Interviewer: The starting design is a 72-residue minibinder against a transglutaminase-like domain-containing protein from Alcaligenes faecalis.

The target: MLDELHVNLQPLEDCDFECDGMTYAIATALERAGITHRRMVGHVYWNPGQDVIDPHCWIELANGVVIDFRLRMWVGDDDAVPHGVFRVQPNDLLYVGQEQTTELPSWEVLEIMTDERLSQLRLYMPEAIR

The starting design: MSLREEKLEQLEEFLELYLKAMERINKWYERNKDPSDGFEERVKERIERYKRSYLELVERIIERFERKEKEQ

Predicted starting complex, target first:
């Protein structure tokens, strides 16, 4: 189920923008699919006591699932670093932040930002996230 | 709304997104005035990525409106 959502969002993964642009595009896609989510901004502790990623933006779903395609940009392209759509395991990773209340960019701007990939997405709503 | 007005509105949206990102980076820099090795390089790298992405997107907006003008 989480893998299906990750696959469906994959066209956005290779877009050439940072974590904030990624949350704008993903949140717009989730809103159109009627999937409950929050856009988050804050900081992230990776391997507590070693790495702090600040500022960072990510998506939280209703059941504690995180969507983050840009954590590896900071801590390294390593299979041990979570990527995609996942539940946070508390041992190695801690997200600390607040929900953003700012308006999303317009659909037209986001289509330009994603090189028209946003309109091509089809999201399946996993039953566990309803 | 005219094509010229629409173009300006989209460029303003991009500018606003860029300025918000720079504000967050500036706050990050201010919080870490005496940081570990490599911090200033990381700040510069992040600014450069945002700048590059912003300029590429502005070029996309301009190119799309140039095509629309030709079709009129």

How does it sit?

Designer: It binds through two helices in the prediction. On the first, F14 and L17 meet target M113, Y24 and P105, W28 rests on target D54 and P55, and R24 pairs with target D20. On the second, R46 lies against target P55 and W74, while L57, R60 and I61 cover target I112 and M113. All structures and binding changes here come from a model assessing predicted interfaces, not from measurement.

Interviewer: With that as the baseline, what do Y50L and R64I do?

Designer: They bring a large predicted loss, with no reliable pose. These second-helix replacements remove Y50's hydrogen bond to target D20 and R64's salt bridges to target D115 and E116. Either could matter.

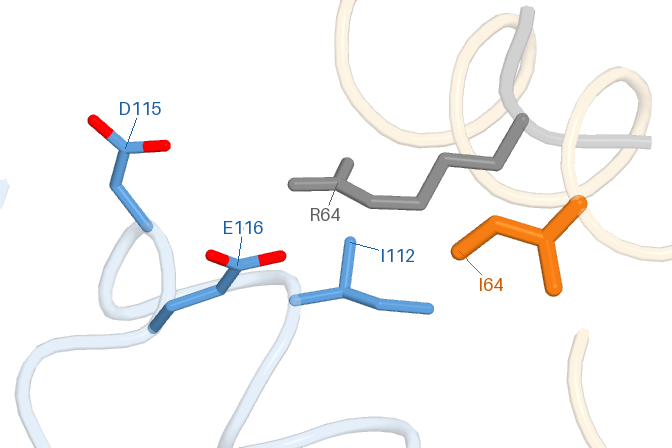
R64I near target I112, D115 and E116, with the old side chain gray, the new one orange and target residues blue. Throughout, dashed lines are the polar contacts of just the one model drawn; the discussion ignores those that don't recur across predictions.

Interviewer: And R46M with L57E?

Designer: Another large predicted loss, and the binder's placement becomes uncertain. Methionine cannot reproduce R46's hydrogen bond to the target's P55 backbone, and glutamate puts charge where L57 meets the target's hydrophobic M113.

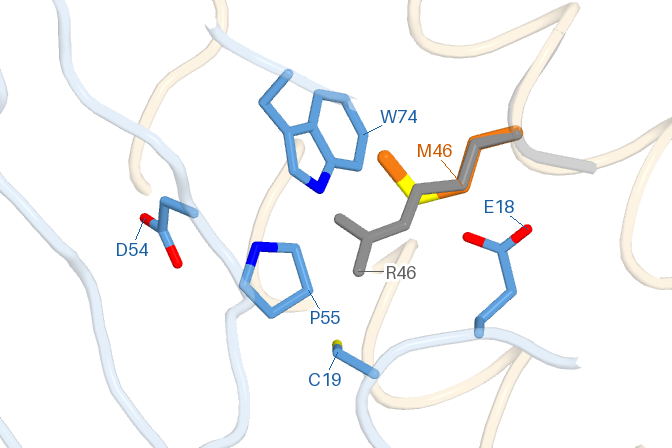
R46M overlaid on the earlier pose, near target P55 and W74.

Interviewer: What about R42Q and E56L?

Designer: This design gives a predicted gain and becomes the baseline. On the second helix, Q42 settles against target W74, which arginine only grazes. L56 touches target D16 without glutamate's negative charge, plausibly relieving repulsion, though the two contributions cannot be separated.

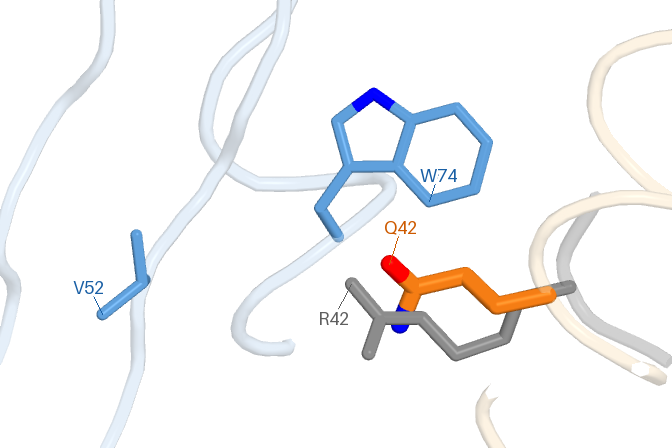
R42Q beside target V52 and W74.

Interviewer: How do W28F and R60K fare?

Designer: Predicted binding is about level, so the baseline stays. Phenylalanine keeps the packing on target D54 and P55 but drops a backbone hydrogen bond. Lysine gives up R60's bonds to the target's I112 and M113 backbone, yet forms salt bridges with target D16 and D115, which may compensate.

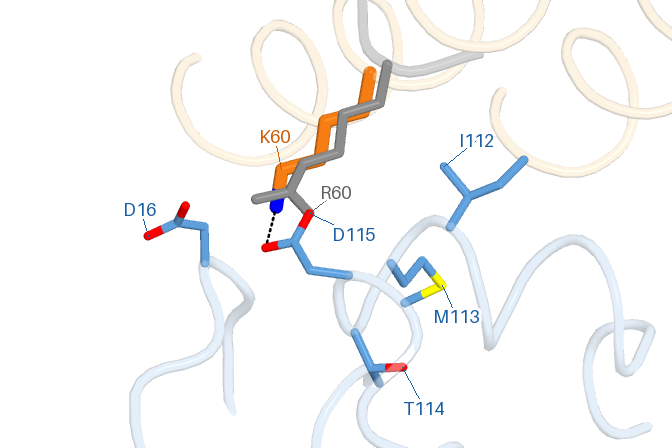
R60K among target D16, I112, M113 and D115.

Interviewer: Then E13S with W28R, on the first helix?

Designer: The predicted loss is large, and no dependable pose emerges. E13 lies along target P105, S106 and V109, hydrogen bonding to S106. Serine has less reach, while arginine substitutes a flexible charge for the ring on target P55.

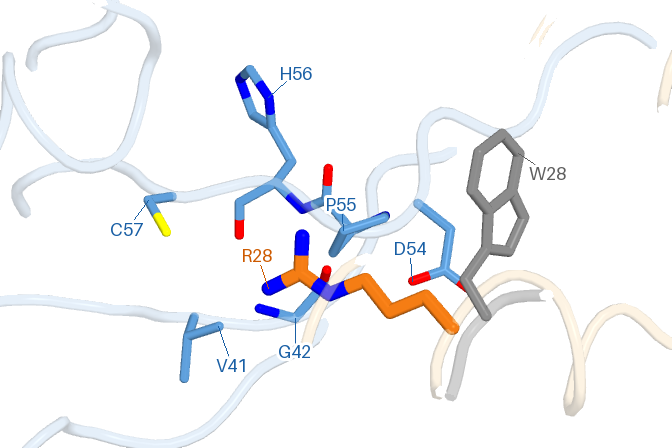
W28R overlaid on the earlier pose, near target D54 and P55.

Interviewer: What follows from E13W and S53M?

Designer: A large predicted loss. W13 reaches target Y24 and M113, and M53 on the second helix meets target D16 and F17, but their predecessors' hydrogen bonds disappear. The binder moves, and L17 and W28 lose their contacts with target prolines, suggesting that the added bulk disturbs the fit.

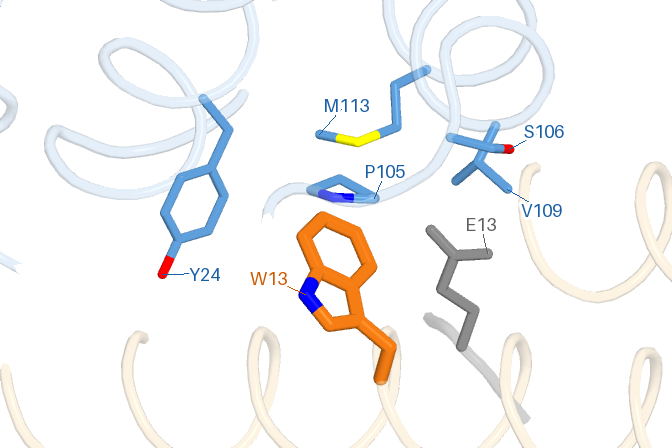
E13W among target Y24, P105, V109 and M113.

Interviewer: And L17F with R49L?

Designer: That pair also shows a large predicted loss, leaving the pose unresolved. Phenylalanine may crowd L17's space beside target Y24 and P105. On the second helix, leucine cannot keep R49's salt bridge to target E18.

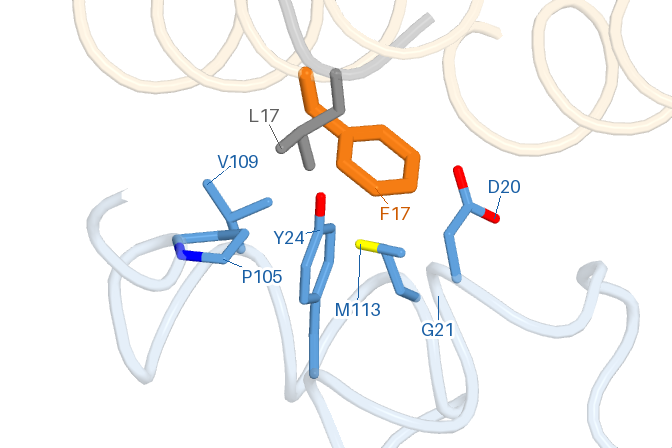
L17F near target Y24, P105 and M113.

Interviewer: How about E13L and R46W?

Designer: The model predicts a large loss and cannot place the binder reliably. Leucine cannot hydrogen bond to target S106, and tryptophan may fit poorly where slender R46 reaches the target's D54 and P55 backbone.

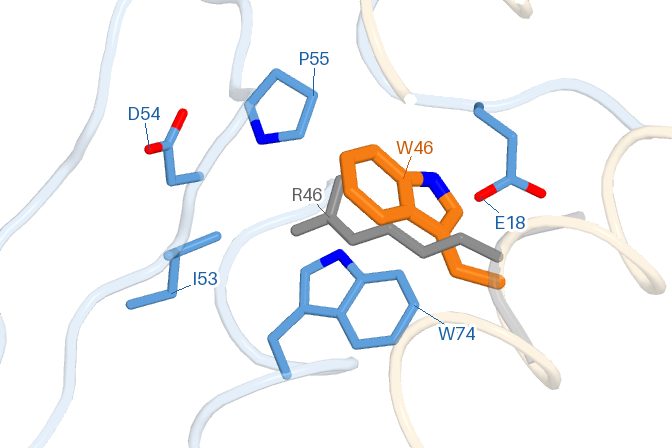
R46W overlaid on the earlier pose, near target D54, P55 and W74.

Interviewer: What happens with R46K and R60V?

Designer: There is a large predicted loss, and the binder shifts. K46 still lies on target P55 and W74, without arginine's hydrogen bonds. V60 only brushes target I112, surrendering R60's backbone bonds and its salt bridge to target D16.

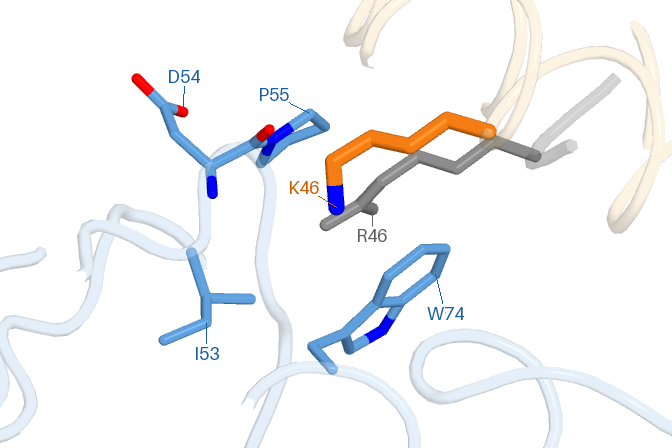
R46K beside target D54, P55 and W74.

Interviewer: And R46K alone?

Designer: Predicted binding hardly changes, and the baseline stands. Lysine again keeps the packing without the hydrogen bonds, while binder I25 gains contact with target P55. This implicates R60V in the previous loss, alone or in combination.

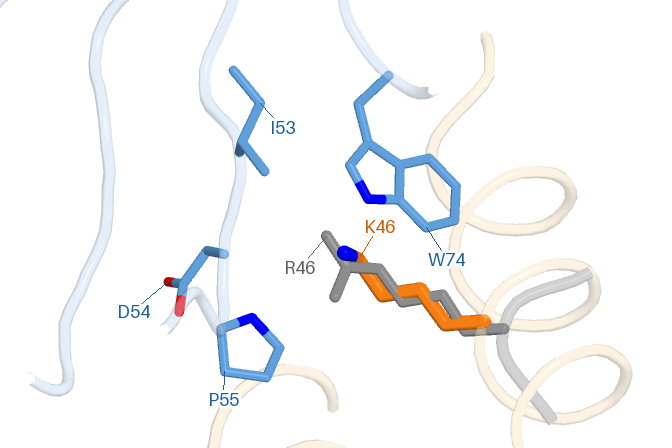
R46K with target I53, D54, P55 and W74.

Interviewer: What do E13D and W28Y give?

Designer: A large predicted loss, despite the similar chemistry. The shorter D13 retains only target V109, and Y28 keeps its packing but loses the bond to the target's D54 backbone. Binder Q10 and R24 also shed contacts. Neither replacement can be singled out.

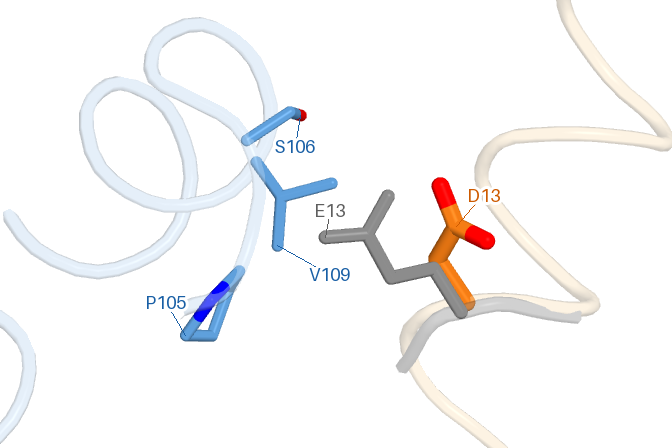
E13D beside target P105, S106 and V109.

Interviewer: And E45L with S53G, on the second helix?

Designer: The prediction is essentially unchanged, so neither is kept. Leucine leans on target W74 as glutamate does. Glycine forfeits serine's bond to the target's D16 backbone, which seems dispensable in this pairing.

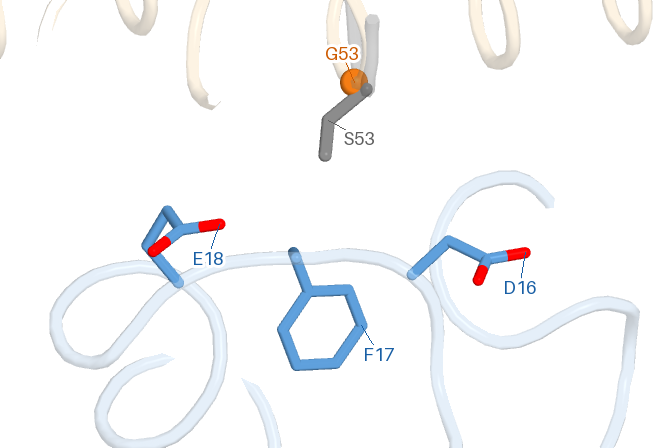
S53G near target D16, F17 and E18.

Interviewer: What about R46F with R64I?

Designer: Together they cause a large predicted loss, with no trustworthy placement. Phenylalanine cannot make R46's backbone bonds, and isoleucine cannot pair with target E116. Removing two positive charges probably suits this acidic surface poorly.

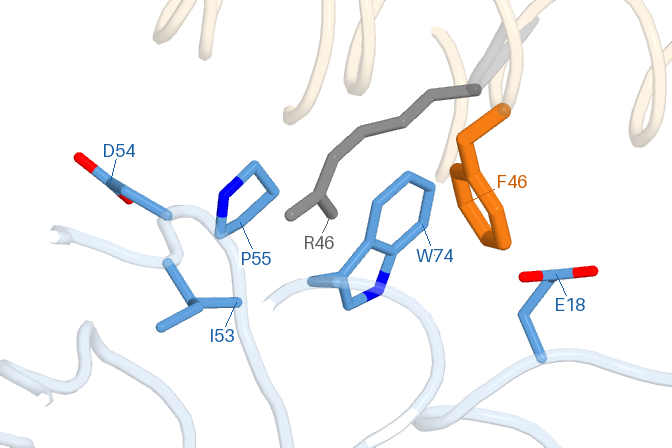
R46F overlaid on the earlier pose, near target E18, P55 and W74.

Interviewer: How does E13A do by itself?

Designer: It is roughly neutral in the prediction, and the baseline holds. Alanine loses the bonds to target S106, while binder F14 picks up target V109 and I112. Losing those bonds alone therefore seems insufficient to explain the earlier losses involving E13.

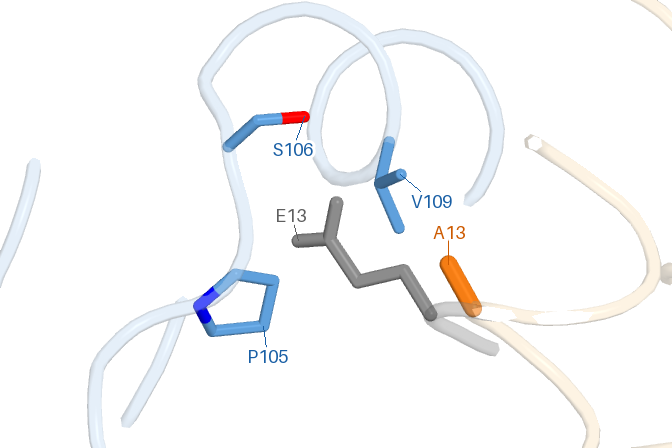
E13A beside target P105, S106 and V109.

Interviewer: And G38K with F39K?

Designer: These yield a predicted gain and make the new baseline. Both sit early in the second helix, with no consistent target contact before or after, so direct contacts don't explain it. Extra positive charge may complement the acidic target.

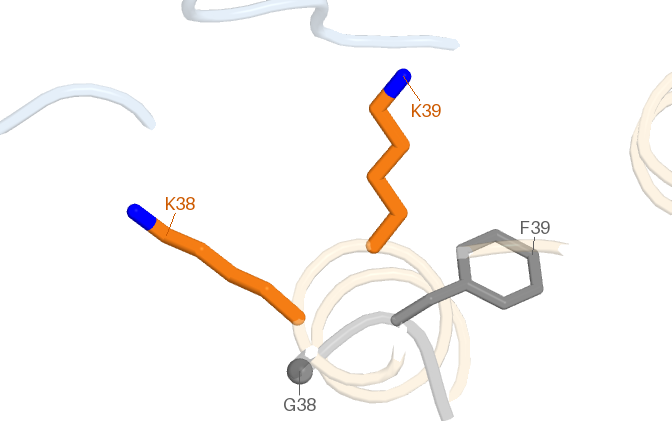
G38K and F39K, with no target residue close enough to draw.

Interviewer: What does W28R do alone?

Designer: It is enough for a large predicted loss and an uncertain pose. Since the design containing F28 holds level, a ring against target D54 and P55 probably matters. Positive charge evidently does not help everywhere.

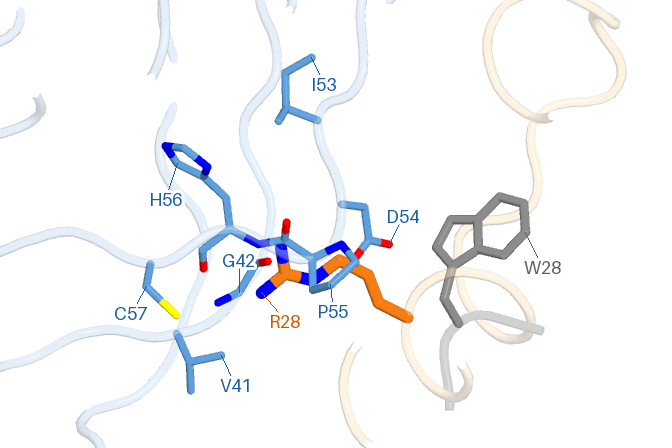
W28R overlaid on the earlier pose, near target V41, D54 and P55.

Interviewer: And R46K on the current baseline?

Designer: Here it produces a predicted gain and is carried forward. Lysine preserves both the packing and the bond to the target's P55 backbone. Binder K38 now pairs with target D51, and Q42 bonds to the target's V52 backbone. Its earlier neutral result suggests that the benefit depends on the nearby lysines.

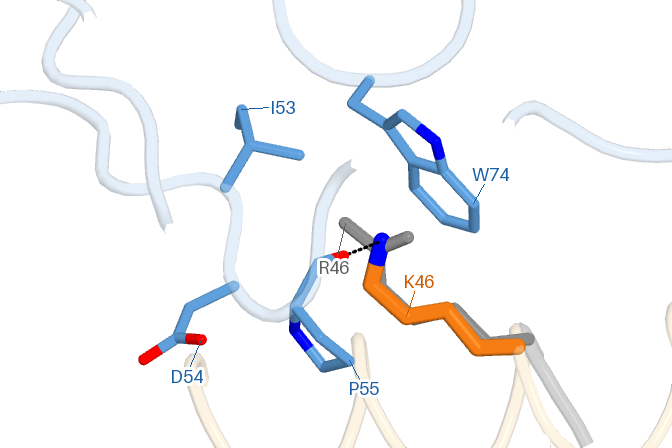
R46K against target D54, P55 and W74.

Interviewer: What about R24T, on the first helix?

Designer: The result is a predicted loss. Threonine still touches target P55 but loses the salt bridge and packing with target D20, so length and charge both seem useful.

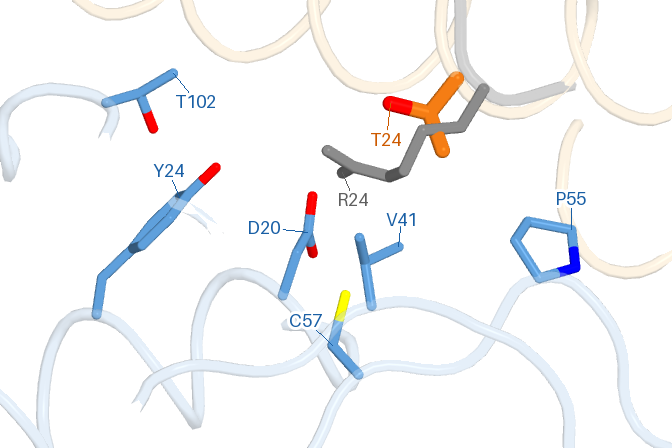
R24T near target D20, Y24 and P55.

Interviewer: And R64F?

Designer: It brings a large predicted loss. Phenylalanine keeps contact with target I112 but loses the salt bridge to target E116. The binder repositions and E13's bonds to target S106 break, suggesting that R64's charge helps anchor this end.

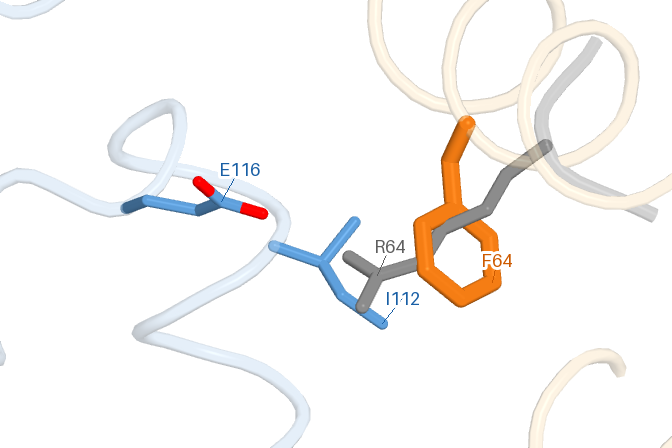
R64F beside target I112 and E116.

Interviewer: Which design is best overall?

Designer: The one carrying G38K, F39K, R42Q, R46K and E56L, with a large predicted gain over the start and a confidently modelled interface.

Its sequence: MSLREEKLEQLEEFLELYLKAMERINKWYERNKDPSDKKEEQVKEKIERYKRSYLLLVERIIERFERKEKEQ

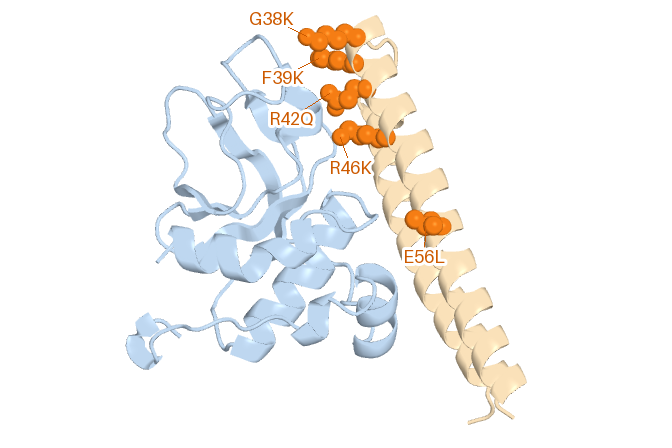
The final complex, with the target pale blue, the binder pale orange and side chains that differ from the start as orange spheres.

Interviewer: What does this target want from a binder?

Designer: The predictions favor long, positive side chains facing its acidic residues: R24 at target D20, R64 at target E116, and probably arginine or lysine at binder position 60, near target D16. They favor tryptophan, or perhaps phenylalanine, at position 28 against target P55. Position 46, by target P55 and W74, suits a slender positive residue, preferably lysine once K38 and K39 are present. Neutral Q42 and L56 are favored as a pair.

Binder F14, L17, L57 and I61 cover the hydrophobic patch around target I112 and M113, while R49 and Y50 engage target E18 and D20, though no design isolates their contributions. Position 13 tolerates alanine. The predictions argue against arginine at 28 and against removing the charge at 24 or 64. Less certainly, since the evidence comes from paired replacements, they disfavor hydrophobic residues at 46 and 60 and added bulk at 13 and 17.